The target is the cell division protein ZapA from Porphyromonas: MASAVSANTSNTPRSPKPYNKLDITVKVGGEVISLKIDREDEGAIRSGAVALSRVLELYRRKYGEAETTEADLLRYTALHFASIVEDARLKAEDQALGIRLERLRDKLDEVLYPHPKD

The starting binder is a nanobody (VHH): QVKLQQSGGGLVQPGGSLRLSCAASESIRTALFVGWYRQAPGNQRELVATIDRIGLTKYADSVKGRFTISRDNAKNTVYLQMNNLEPGDTAVYYCNLEGFGSPTDYYEYWGQGTQVTVSS

Predicted structure:
Amino acid sequence: MASAVSANTSNTPRSPKPYNKLDITVKVGGEVISLKIDREDEGAIRSGAVALSRVLELYRRKYGEAETTEADLLRYTALHFASIVEDARLKAEDQALGIRLERLRDKLDEVLYPHPKD
Amino acid sequence: QVKLQQSGGGLVQPGGSLRLSCAASESIRTALFVGWYRQAPGNQRELVATIDRIGLTKYADSVKGRFTISRDNAKNTVYLQMNNLEPGDTAVYYCNLEGFGSPTDYYEYWGQGTQVTVSS
């Protein structure tokens, strides 16, 4: 763990450094991970670490007996989240296509049925 | 708040079949586990079958090979097909839905229960 030895020791400055970068640690499935991230991503990364750990624990409680390995539980957890992300992406693409098709239809109507001249 | 409406129970002779249904008032697509539990008088509620969001199933040893769980996300419904029923299957059956909302808040919902009675 290469963590906190690194309390940022700069006691200065006005010197320019990335105002939006953060050094954080998160706990994922019982393990600590050290990250340097954009400030605007902190909420999602922390929430994701918590969500992953909670889903993993529920899988462990439901399936963690017999021959199911910790690696299997991690794979189930990862697929669960990956499929949610992919489902959202595919739906967003379908919505974007639908909007583009509606715009094309409207433009075709203007070409095919223009307002008559006086 | 999700509401779970159960149907399909009743009285059946040993060796018979029943199909239980549990219809949810909202989408079950993102629910982590959907399943069935049962409780006979004087006993604790026990797991019968679950199916998770990615399609993995788990069955109690006492029902393996006889019961089949399935989920139909398009209809927001989970089913339990019960074949070769035995008197020991007599119980109130409850459907259950659990997962995480926004994305850290655990939730769990139960159906109202349906009686299954296996007697000659």
């Amino acid at each position: 763990m290469a963590s906190a030895v690194s309390a940022n020791t700069s006691n200065t400055p006005r010197s320019p450094k990335p105002y939006n970068k953060l050094d954080i640690t998160v706990k994922v499935g019982g393990e600590v991970i050290s990250l340097k991230i954009d400030r605007e991503d902190e909420g999602a990364i922390r929430s994701g670490a918590v969500a992953l750990s909670r889903v993993l624990e529920l899988y462990r409680r439901k399936y963690g007996e017999a021959e199911t390995t910790e690696a299997d539980l991690l794979r189930y957890t990862a697929l669960h989240f990956a499929s949610i992300v992919e489902d959202a992406r595919l739906k967003a693409e379908d919505q974007a296509l639908g909007i583009r098709l509606e715009r094309l239809r409207d433009k075709l109507d203007e070409v095919l049925y223009p307002h008559p001249k006086d | 708040q999700v509401k779970l409406q159960q149907s399909g129970g009743g009285l059946v002779q040993p060796g018979g079949s029943l199909r239980l249904s549990c219809a949810a008032s909202e989408s079950i697509r993102t629910a982590l586990f959907v399943g069935w539990y049962r409780q006979a008088p004087g006993n604790q509620r026990e797991l019968v079958a679950t199916i998770d969001r990615i399609g993995l199933t788990k069955y109690a040893d006492s029902v393996k090979g006889r019961f089949t769980i399935s989920r139909d996300n398009a209809k927001n419904t989970v089913y339990l097909q019960m074949n070769n029923l035995e008197p020991g299957d007599t119980a109130v059956y409850y459907c259950n839905l659990e997962g995480f909302g926004s994305p850290t808040d655990y939730y769990e919902y139960w159906g109202q229960g349906t009686q299954v009675t296996v007697s000659s």

The site is a largely helical surface of the target, with hydrophobic and aromatic residues such as Val55, Leu58, Tyr59 and Tyr63 flanked by the charged Arg54, Lys62, Glu65 and Asp87. All three binder CDR loops reach it. Numbering is sequential along each chain, and every mutation is in the binder. All structures and outcomes here are computed, and none is confirmed by experiment.

## Variant 1

With aspartate 52 to tyrosine and phenylalanine 100 to tyrosine, predicted affinity falls. In the baseline, the best design so far, Asp52 in CDR2 hydrogen-bonds to target Tyr59, and Phe100 in CDR3 rests on target Arg54, Val55 and Leu58. The variant cannot be placed reliably, so contacts offer no explanation.

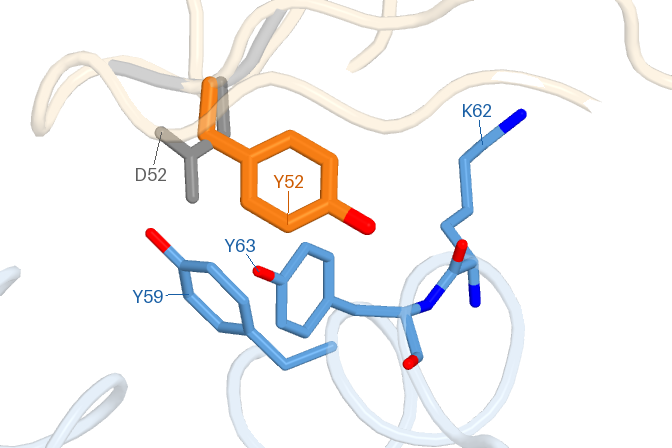
Aspartate 52 to tyrosine near target Tyr59, Lys62 and Tyr63, with the old side chain gray, the new one orange and the target blue. These views use one predicted model apiece and draw its polar contacts as dashes; the text goes by what most predictions agree on, which may be fewer bonds.

## Variant 2

The variant with arginine 29 to proline and proline 103 to methionine is predicted to bind about as strongly as the baseline, which stays. Removing Arg29 from CDR1 ends a like-charge approach to target Lys91, but binder Arg53 loses its hydrogen bonds to target His80. Either residue at 103 only grazes target Ser47 and Ala51.

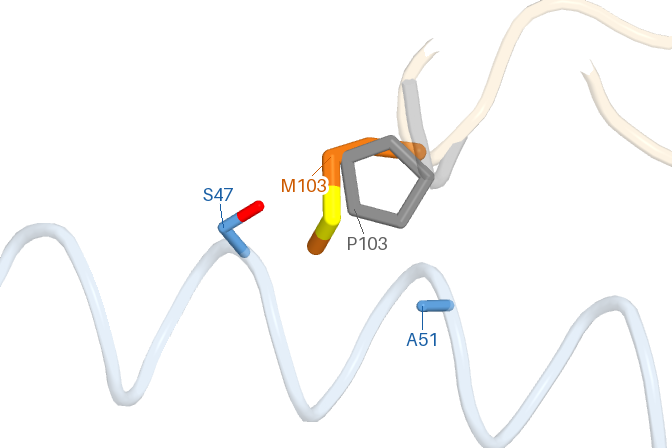
Proline 103 to methionine beside target Ser47 and Ala51.

## Variant 3

For aspartate 52 to alanine with glycine 101 to tyrosine, the prediction is stronger binding. Ala52 gives up the hydrogen bond to target Tyr59 but still touches it, while Tyr101 makes no lasting contact. A small, uncharged side chain may suit this aromatic patch better than a carboxylate, though neither mutation is tested alone. Both enter the baseline.

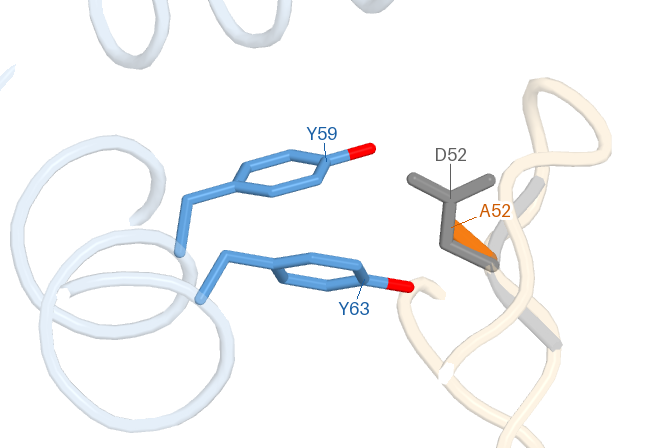
Aspartate 52 to alanine beside target Tyr59 and Tyr63.

## Variant 4

Introducing leucine 32 to tryptophan and phenylalanine 100 to histidine is expected to leave a weaker binder. Trp32 in CDR1 loses target Tyr59 but reaches Arg54, Val55 and His80, hydrogen-bonding to the last. The more polar His100 loses the phenylalanine's hold on the helix, which may outweigh those gains.

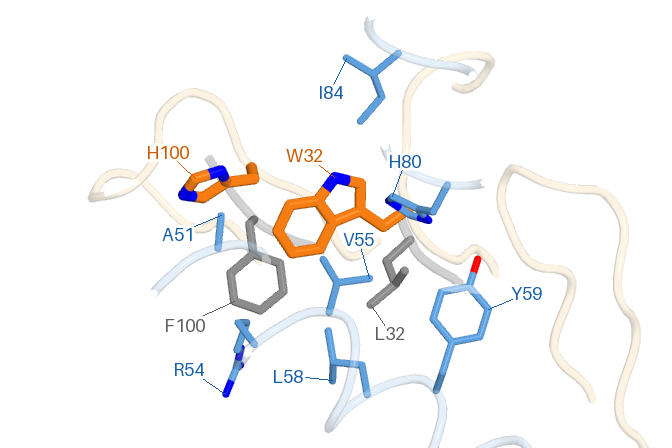
Leucine 32 to tryptophan and phenylalanine 100 to histidine near target Arg54, Val55, Leu58 and His80.

## Variant 5

Computed binding strength for leucine 56 to methionine with lysine 58 to glutamine is below the baseline's. Met56 still lies against target Tyr63 and Tyr76 but loses the backbone hydrogen bond to Tyr63. Neutral Gln58 keeps a hydrogen bond to the backbone of target Lys62 but forfeits the salt bridge with Glu65. Either CDR2 loss could matter.

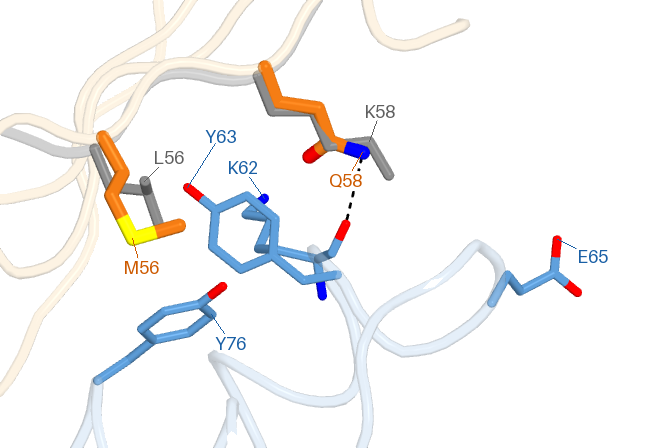
Leucine 56 to methionine and lysine 58 to glutamine near target Lys62, Tyr63, Glu65 and Tyr76.

## Variant 6

Arginine 29 to tyrosine with lysine 58 to valine is predicted to loosen binding. Arg29, which in this baseline forms a salt bridge with target Asp87, gives way to a neutral hydrogen-bond partner. Val58 retains only target Tyr63, losing Lys62 and Glu65. Giving up both charge pairs together may be the cost.

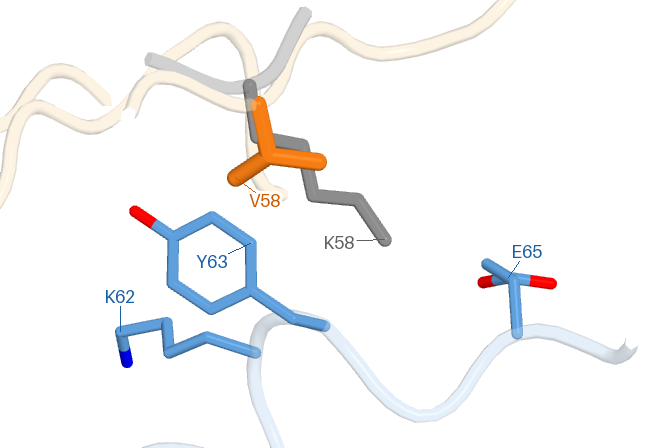
Lysine 58 to valine near target Lys62, Tyr63 and Glu65.

## Variant 7

With glycine 99 to phenylalanine and tyrosine 107 to arginine, predicted affinity rises. Neither CDR3 position holds a steady target contact before or after, so any effect is presumably indirect, perhaps through loop shape. Binder Phe100 trades target Leu58 for Ala51, and binder Thr50 gains target Lys62. Both mutations join the baseline.

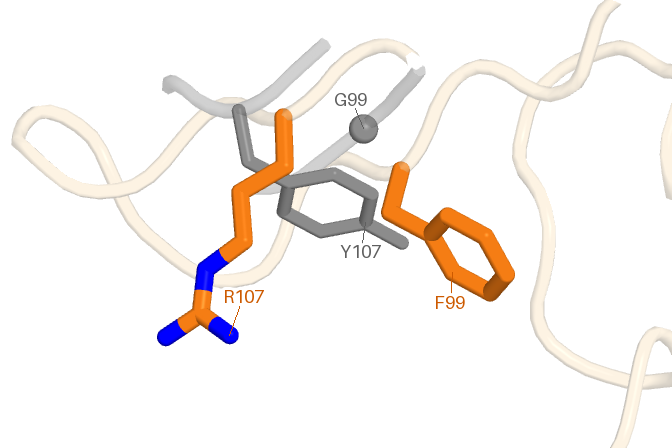
Glycine 99 to phenylalanine and tyrosine 107 to arginine, with no target residue close enough to draw.

## Variant 8

The variant with threonine 57 to tyrosine and proline 103 to methionine is predicted to bind far less strongly than the baseline. Position 57 in CDR2 still only brushes target Tyr63. Met103 keeps the proline's contacts with target Val50 and Ala51 and its backbone hydrogen bond to Arg54. The contacts leave the drop unexplained.

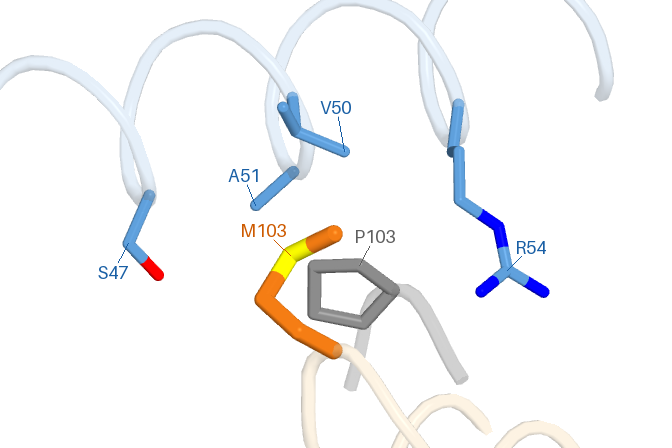
Proline 103 to methionine near target Val50, Ala51 and Arg54.

## Variant 9

For threonine 50 to isoleucine with lysine 58 to valine, the prediction is essentially unchanged binding, and the baseline stays. Ile50 in CDR2 covers target Lys62 and Tyr63 as threonine does. Val58 again loses target Glu65, while binder Arg53 gains a salt bridge with target Asp87. The Glu65 pairing therefore seems dispensable, at least when other changes compensate.

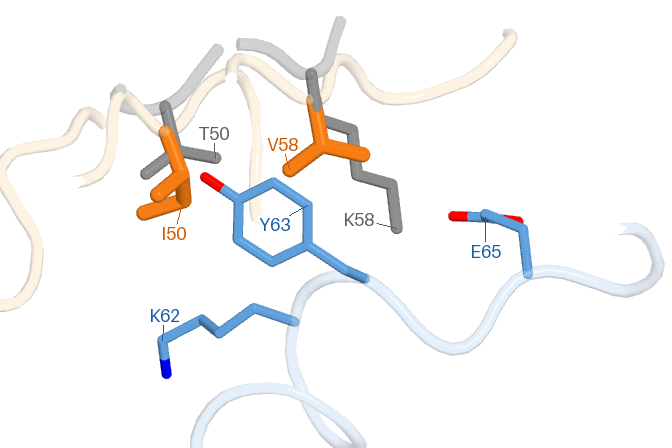
Threonine 50 to isoleucine and lysine 58 to valine near target Lys62, Tyr63 and Glu65.

## Variant 10

Introducing threonine 50 to glutamate and proline 103 to aspartate is expected to leave a much weaker binder. Glu50 gains a salt bridge with target Lys62 but loses Tyr63. Asp103 keeps target Val50, losing Ala51 and the backbone bond to Arg54. Carboxylates are costly to strip of water, which may make them poor fits for these partly nonpolar spots.

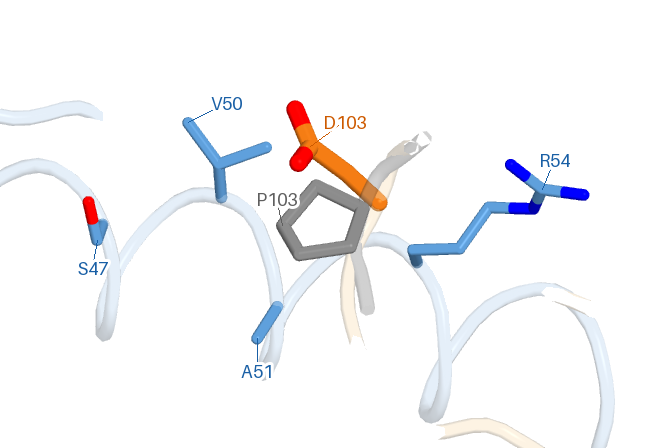
Proline 103 to aspartate near target Val50, Ala51 and Arg54.

## Variant 11

Computed binding strength for leucine 32 to asparagine with phenylalanine 33 to isoleucine is far below the baseline's. Polar Asn32 leaves target Leu58 and Tyr59 for His80. Ile33 keeps target Leu58 and Tyr63 but misses Tyr59 and Lys62. CDR1 loses much of its hydrophobic grip, and new polar bonds from binder Thr50 and Arg53 apparently cannot compensate.

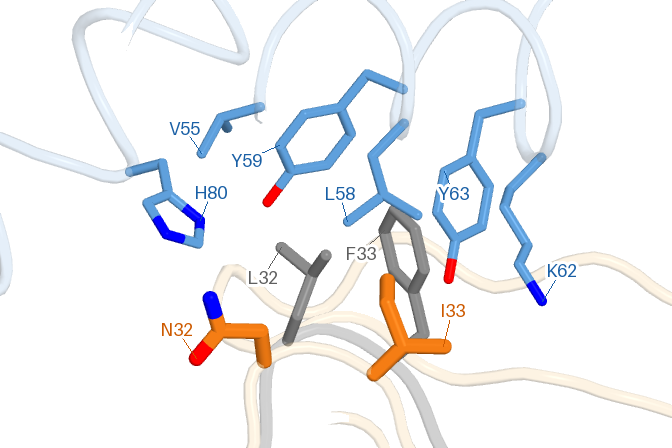
Leucine 32 to asparagine and phenylalanine 33 to isoleucine near target Leu58, Tyr59, Tyr63 and His80.

## Variant 12

Phenylalanine 33 to leucine with alanine 52 to leucine is predicted to loosen binding greatly. Leu33 touches only target Lys62, where the ring also spans Leu58, Tyr59 and Tyr63. Leu52 keeps both target tyrosines but loses the backbone hydrogen bond to Tyr63. Position 33 may now be underfilled and position 52 crowded.

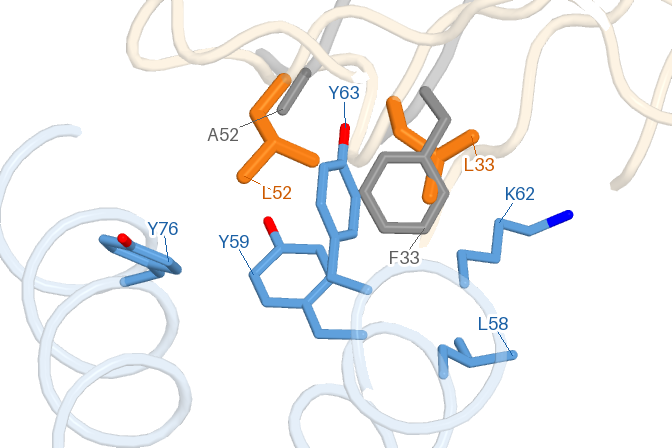
Phenylalanine 33 to leucine and alanine 52 to leucine near target Leu58, Tyr59, Lys62 and Tyr63.

## Variant 13

With phenylalanine 33 to isoleucine and phenylalanine 100 to lysine, predicted affinity falls sharply. Ile33 again misses target Tyr59, as does binder Leu32. Lys100 loses target Ala51, Arg54 and Val55. A positive charge plausibly fits poorly on a nonpolar patch beside an arginine.

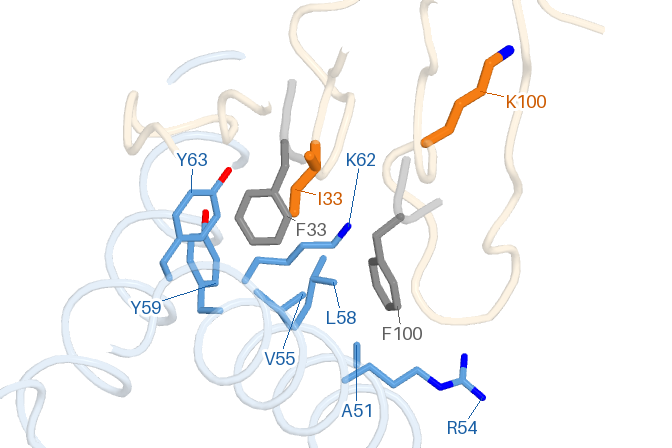
Phenylalanine 33 to isoleucine and phenylalanine 100 to lysine near target Arg54, Val55, Tyr59 and Tyr63.

## Variant 14

The variant with leucine 56 to valine and phenylalanine 100 to proline is predicted to bind less strongly than the baseline. Val56 preserves the contacts with target Tyr63 and Tyr76, including the backbone hydrogen bond. Pro100 loses its footing on the target helix, making the missing aromatic ring the likelier cause.

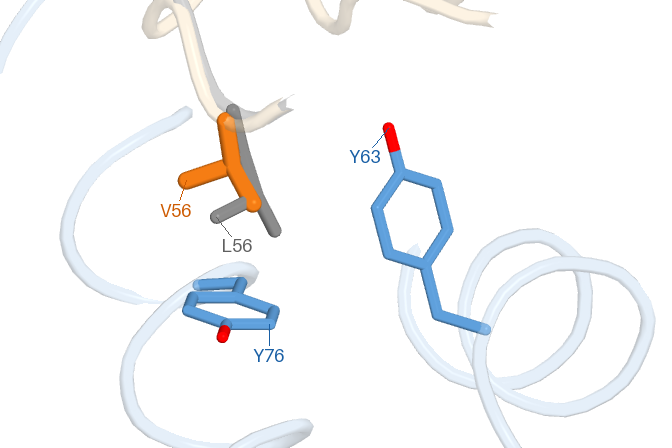
Leucine 56 to valine beside target Tyr63 and Tyr76.

## Variant 15

For alanine 52 to proline with glutamate 98 to lysine, the prediction is much weaker binding. Pro52, which has no backbone amide hydrogen to donate, loses target Tyr63 and the hydrogen bond to it. In CDR3, Lys98 replaces a salt bridge to target Lys62 with a like-charge approach. Both changes plausibly contribute.

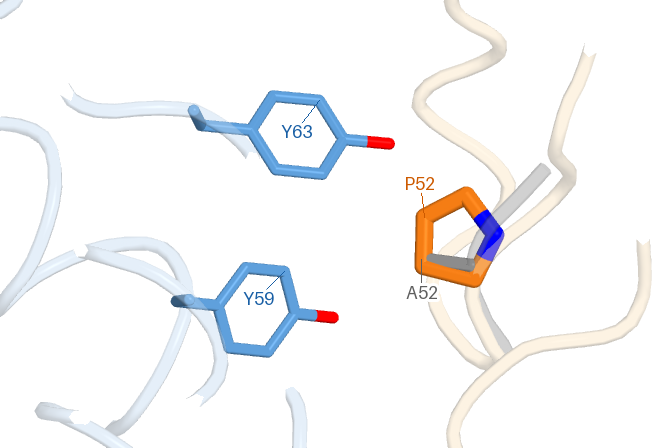
Alanine 52 to proline beside target Tyr59 and Tyr63.

## Variant 16

Introducing threonine 50 to methionine and arginine 53 to tryptophan is expected to leave a much weaker binder. Met50 keeps target Lys62 and Tyr63, and Trp53 adds target His80 to the existing Ile84 contact. No contact loss accounts for the result, though extra bulk in CDR2 or the missing positive charge might.

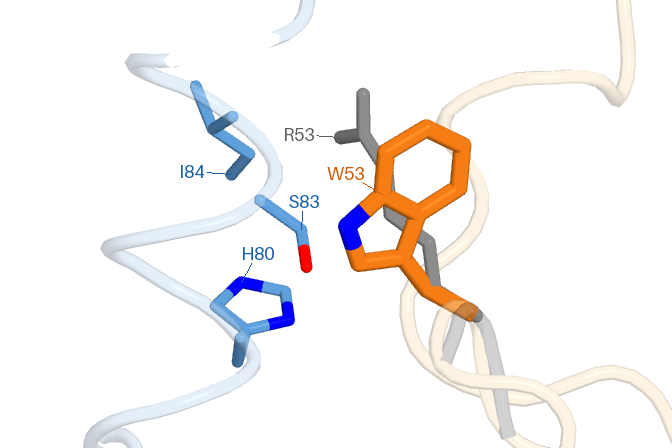
Arginine 53 to tryptophan near target His80, Ser83 and Ile84.

## Variant 17

Computed binding strength for leucine 32 to phenylalanine with proline 103 to isoleucine is below the baseline's. Phe32 moves off target Leu58 and Tyr59 toward Val55, His80 and Ile84. Ile103 keeps the proline's contacts and adds target Ser47. As with Trp32, the larger ring abandons Tyr59, suggesting leucine fits better.

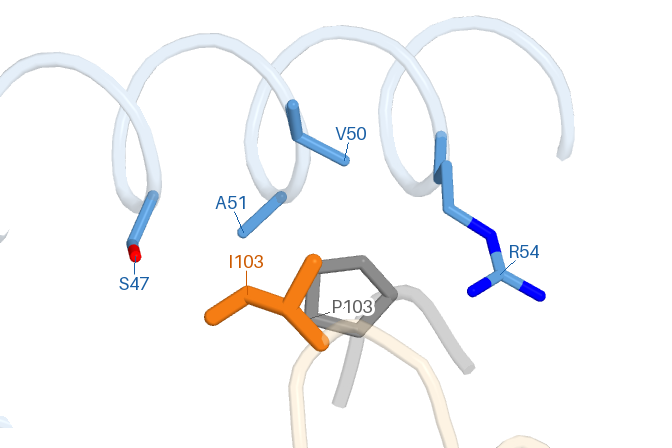
Proline 103 to isoleucine near target Ser47, Val50, Ala51 and Arg54.

## Variant 18

Alanine 52 to serine with phenylalanine 100 to leucine is predicted to loosen binding. Ser52 hydrogen-bonds to target Tyr59 but loses Tyr63. Leu100 reaches only target Arg54, and binder Pro103 loses its backbone bond to that residue. Hydrophobicity alone seems insufficient at position 100, though serine may share the cost.

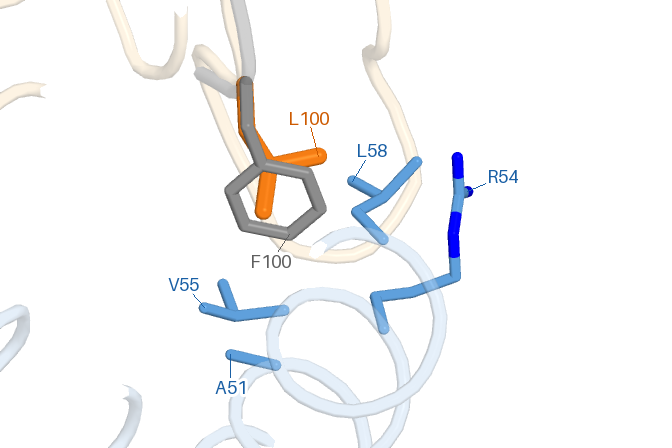
Phenylalanine 100 to leucine near target Ala51, Arg54, Val55 and Leu58.

## The final design

The best design overall is variant 7: QVKLQQSGGGLVQPGGSLRLSCAASESIRTALFVGWYRQAPGNQRELVATIARIGLTKYADSVKGRFTISRDNAKNTVYLQMNNLEPGDTAVYYCNLEFFYSPTDYREYWGQGTQVTVSS

It carries aspartate 52 to alanine, glycine 99 to phenylalanine, glycine 101 to tyrosine and tyrosine 107 to arginine. It is predicted to bind far better than the start, with moderate confidence in the modelled interface.

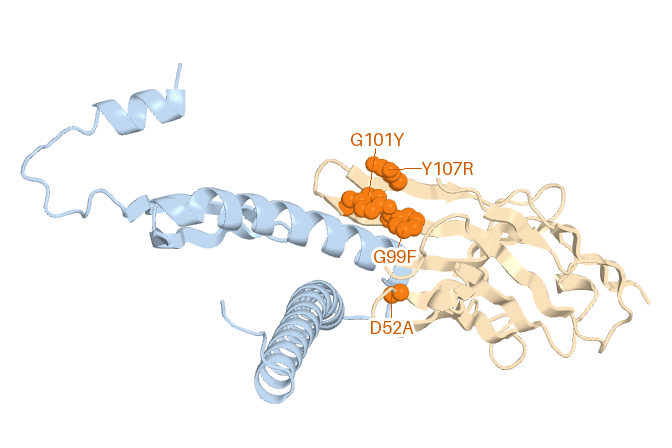
The final complex, with the target pale blue, the binder pale orange and the mutated side chains as orange spheres.

## What the target wants

Because mutations come in pairs, preferences at single positions are inferences. The predictions favor hydrophobic cover of the target's helical face: binder Leu32 on target Leu58 and Tyr59, Phe33 spanning those residues plus Lys62 and Tyr63, and Phe100 on target Ala51, Arg54 and Val55. Every variant replacing one of these three is predicted to bind less well.

In CDR2, they favor a small, nonpolar Ala52 and hydrophobic Ile54 and Leu56 against the target's tyrosines, with backbone hydrogen bonds from positions 52 and 56 to target Tyr63. Threonine or isoleucine appears acceptable at binder position 50. Binder Glu98 supplies the opposite charge for target Lys62, while the pairing of binder Lys58 with target Glu65 looks more negotiable. CDR3 positions off the interface also merit exploration.

The predictions argue against aliphatic replacements at binder position 33, bulk or proline at 52, tryptophan at 53, positive charge at 98 or 100, and acids at 50 and 103 together. Extra contacts do not reliably improve predicted binding, especially when existing hydrophobic cover is lost.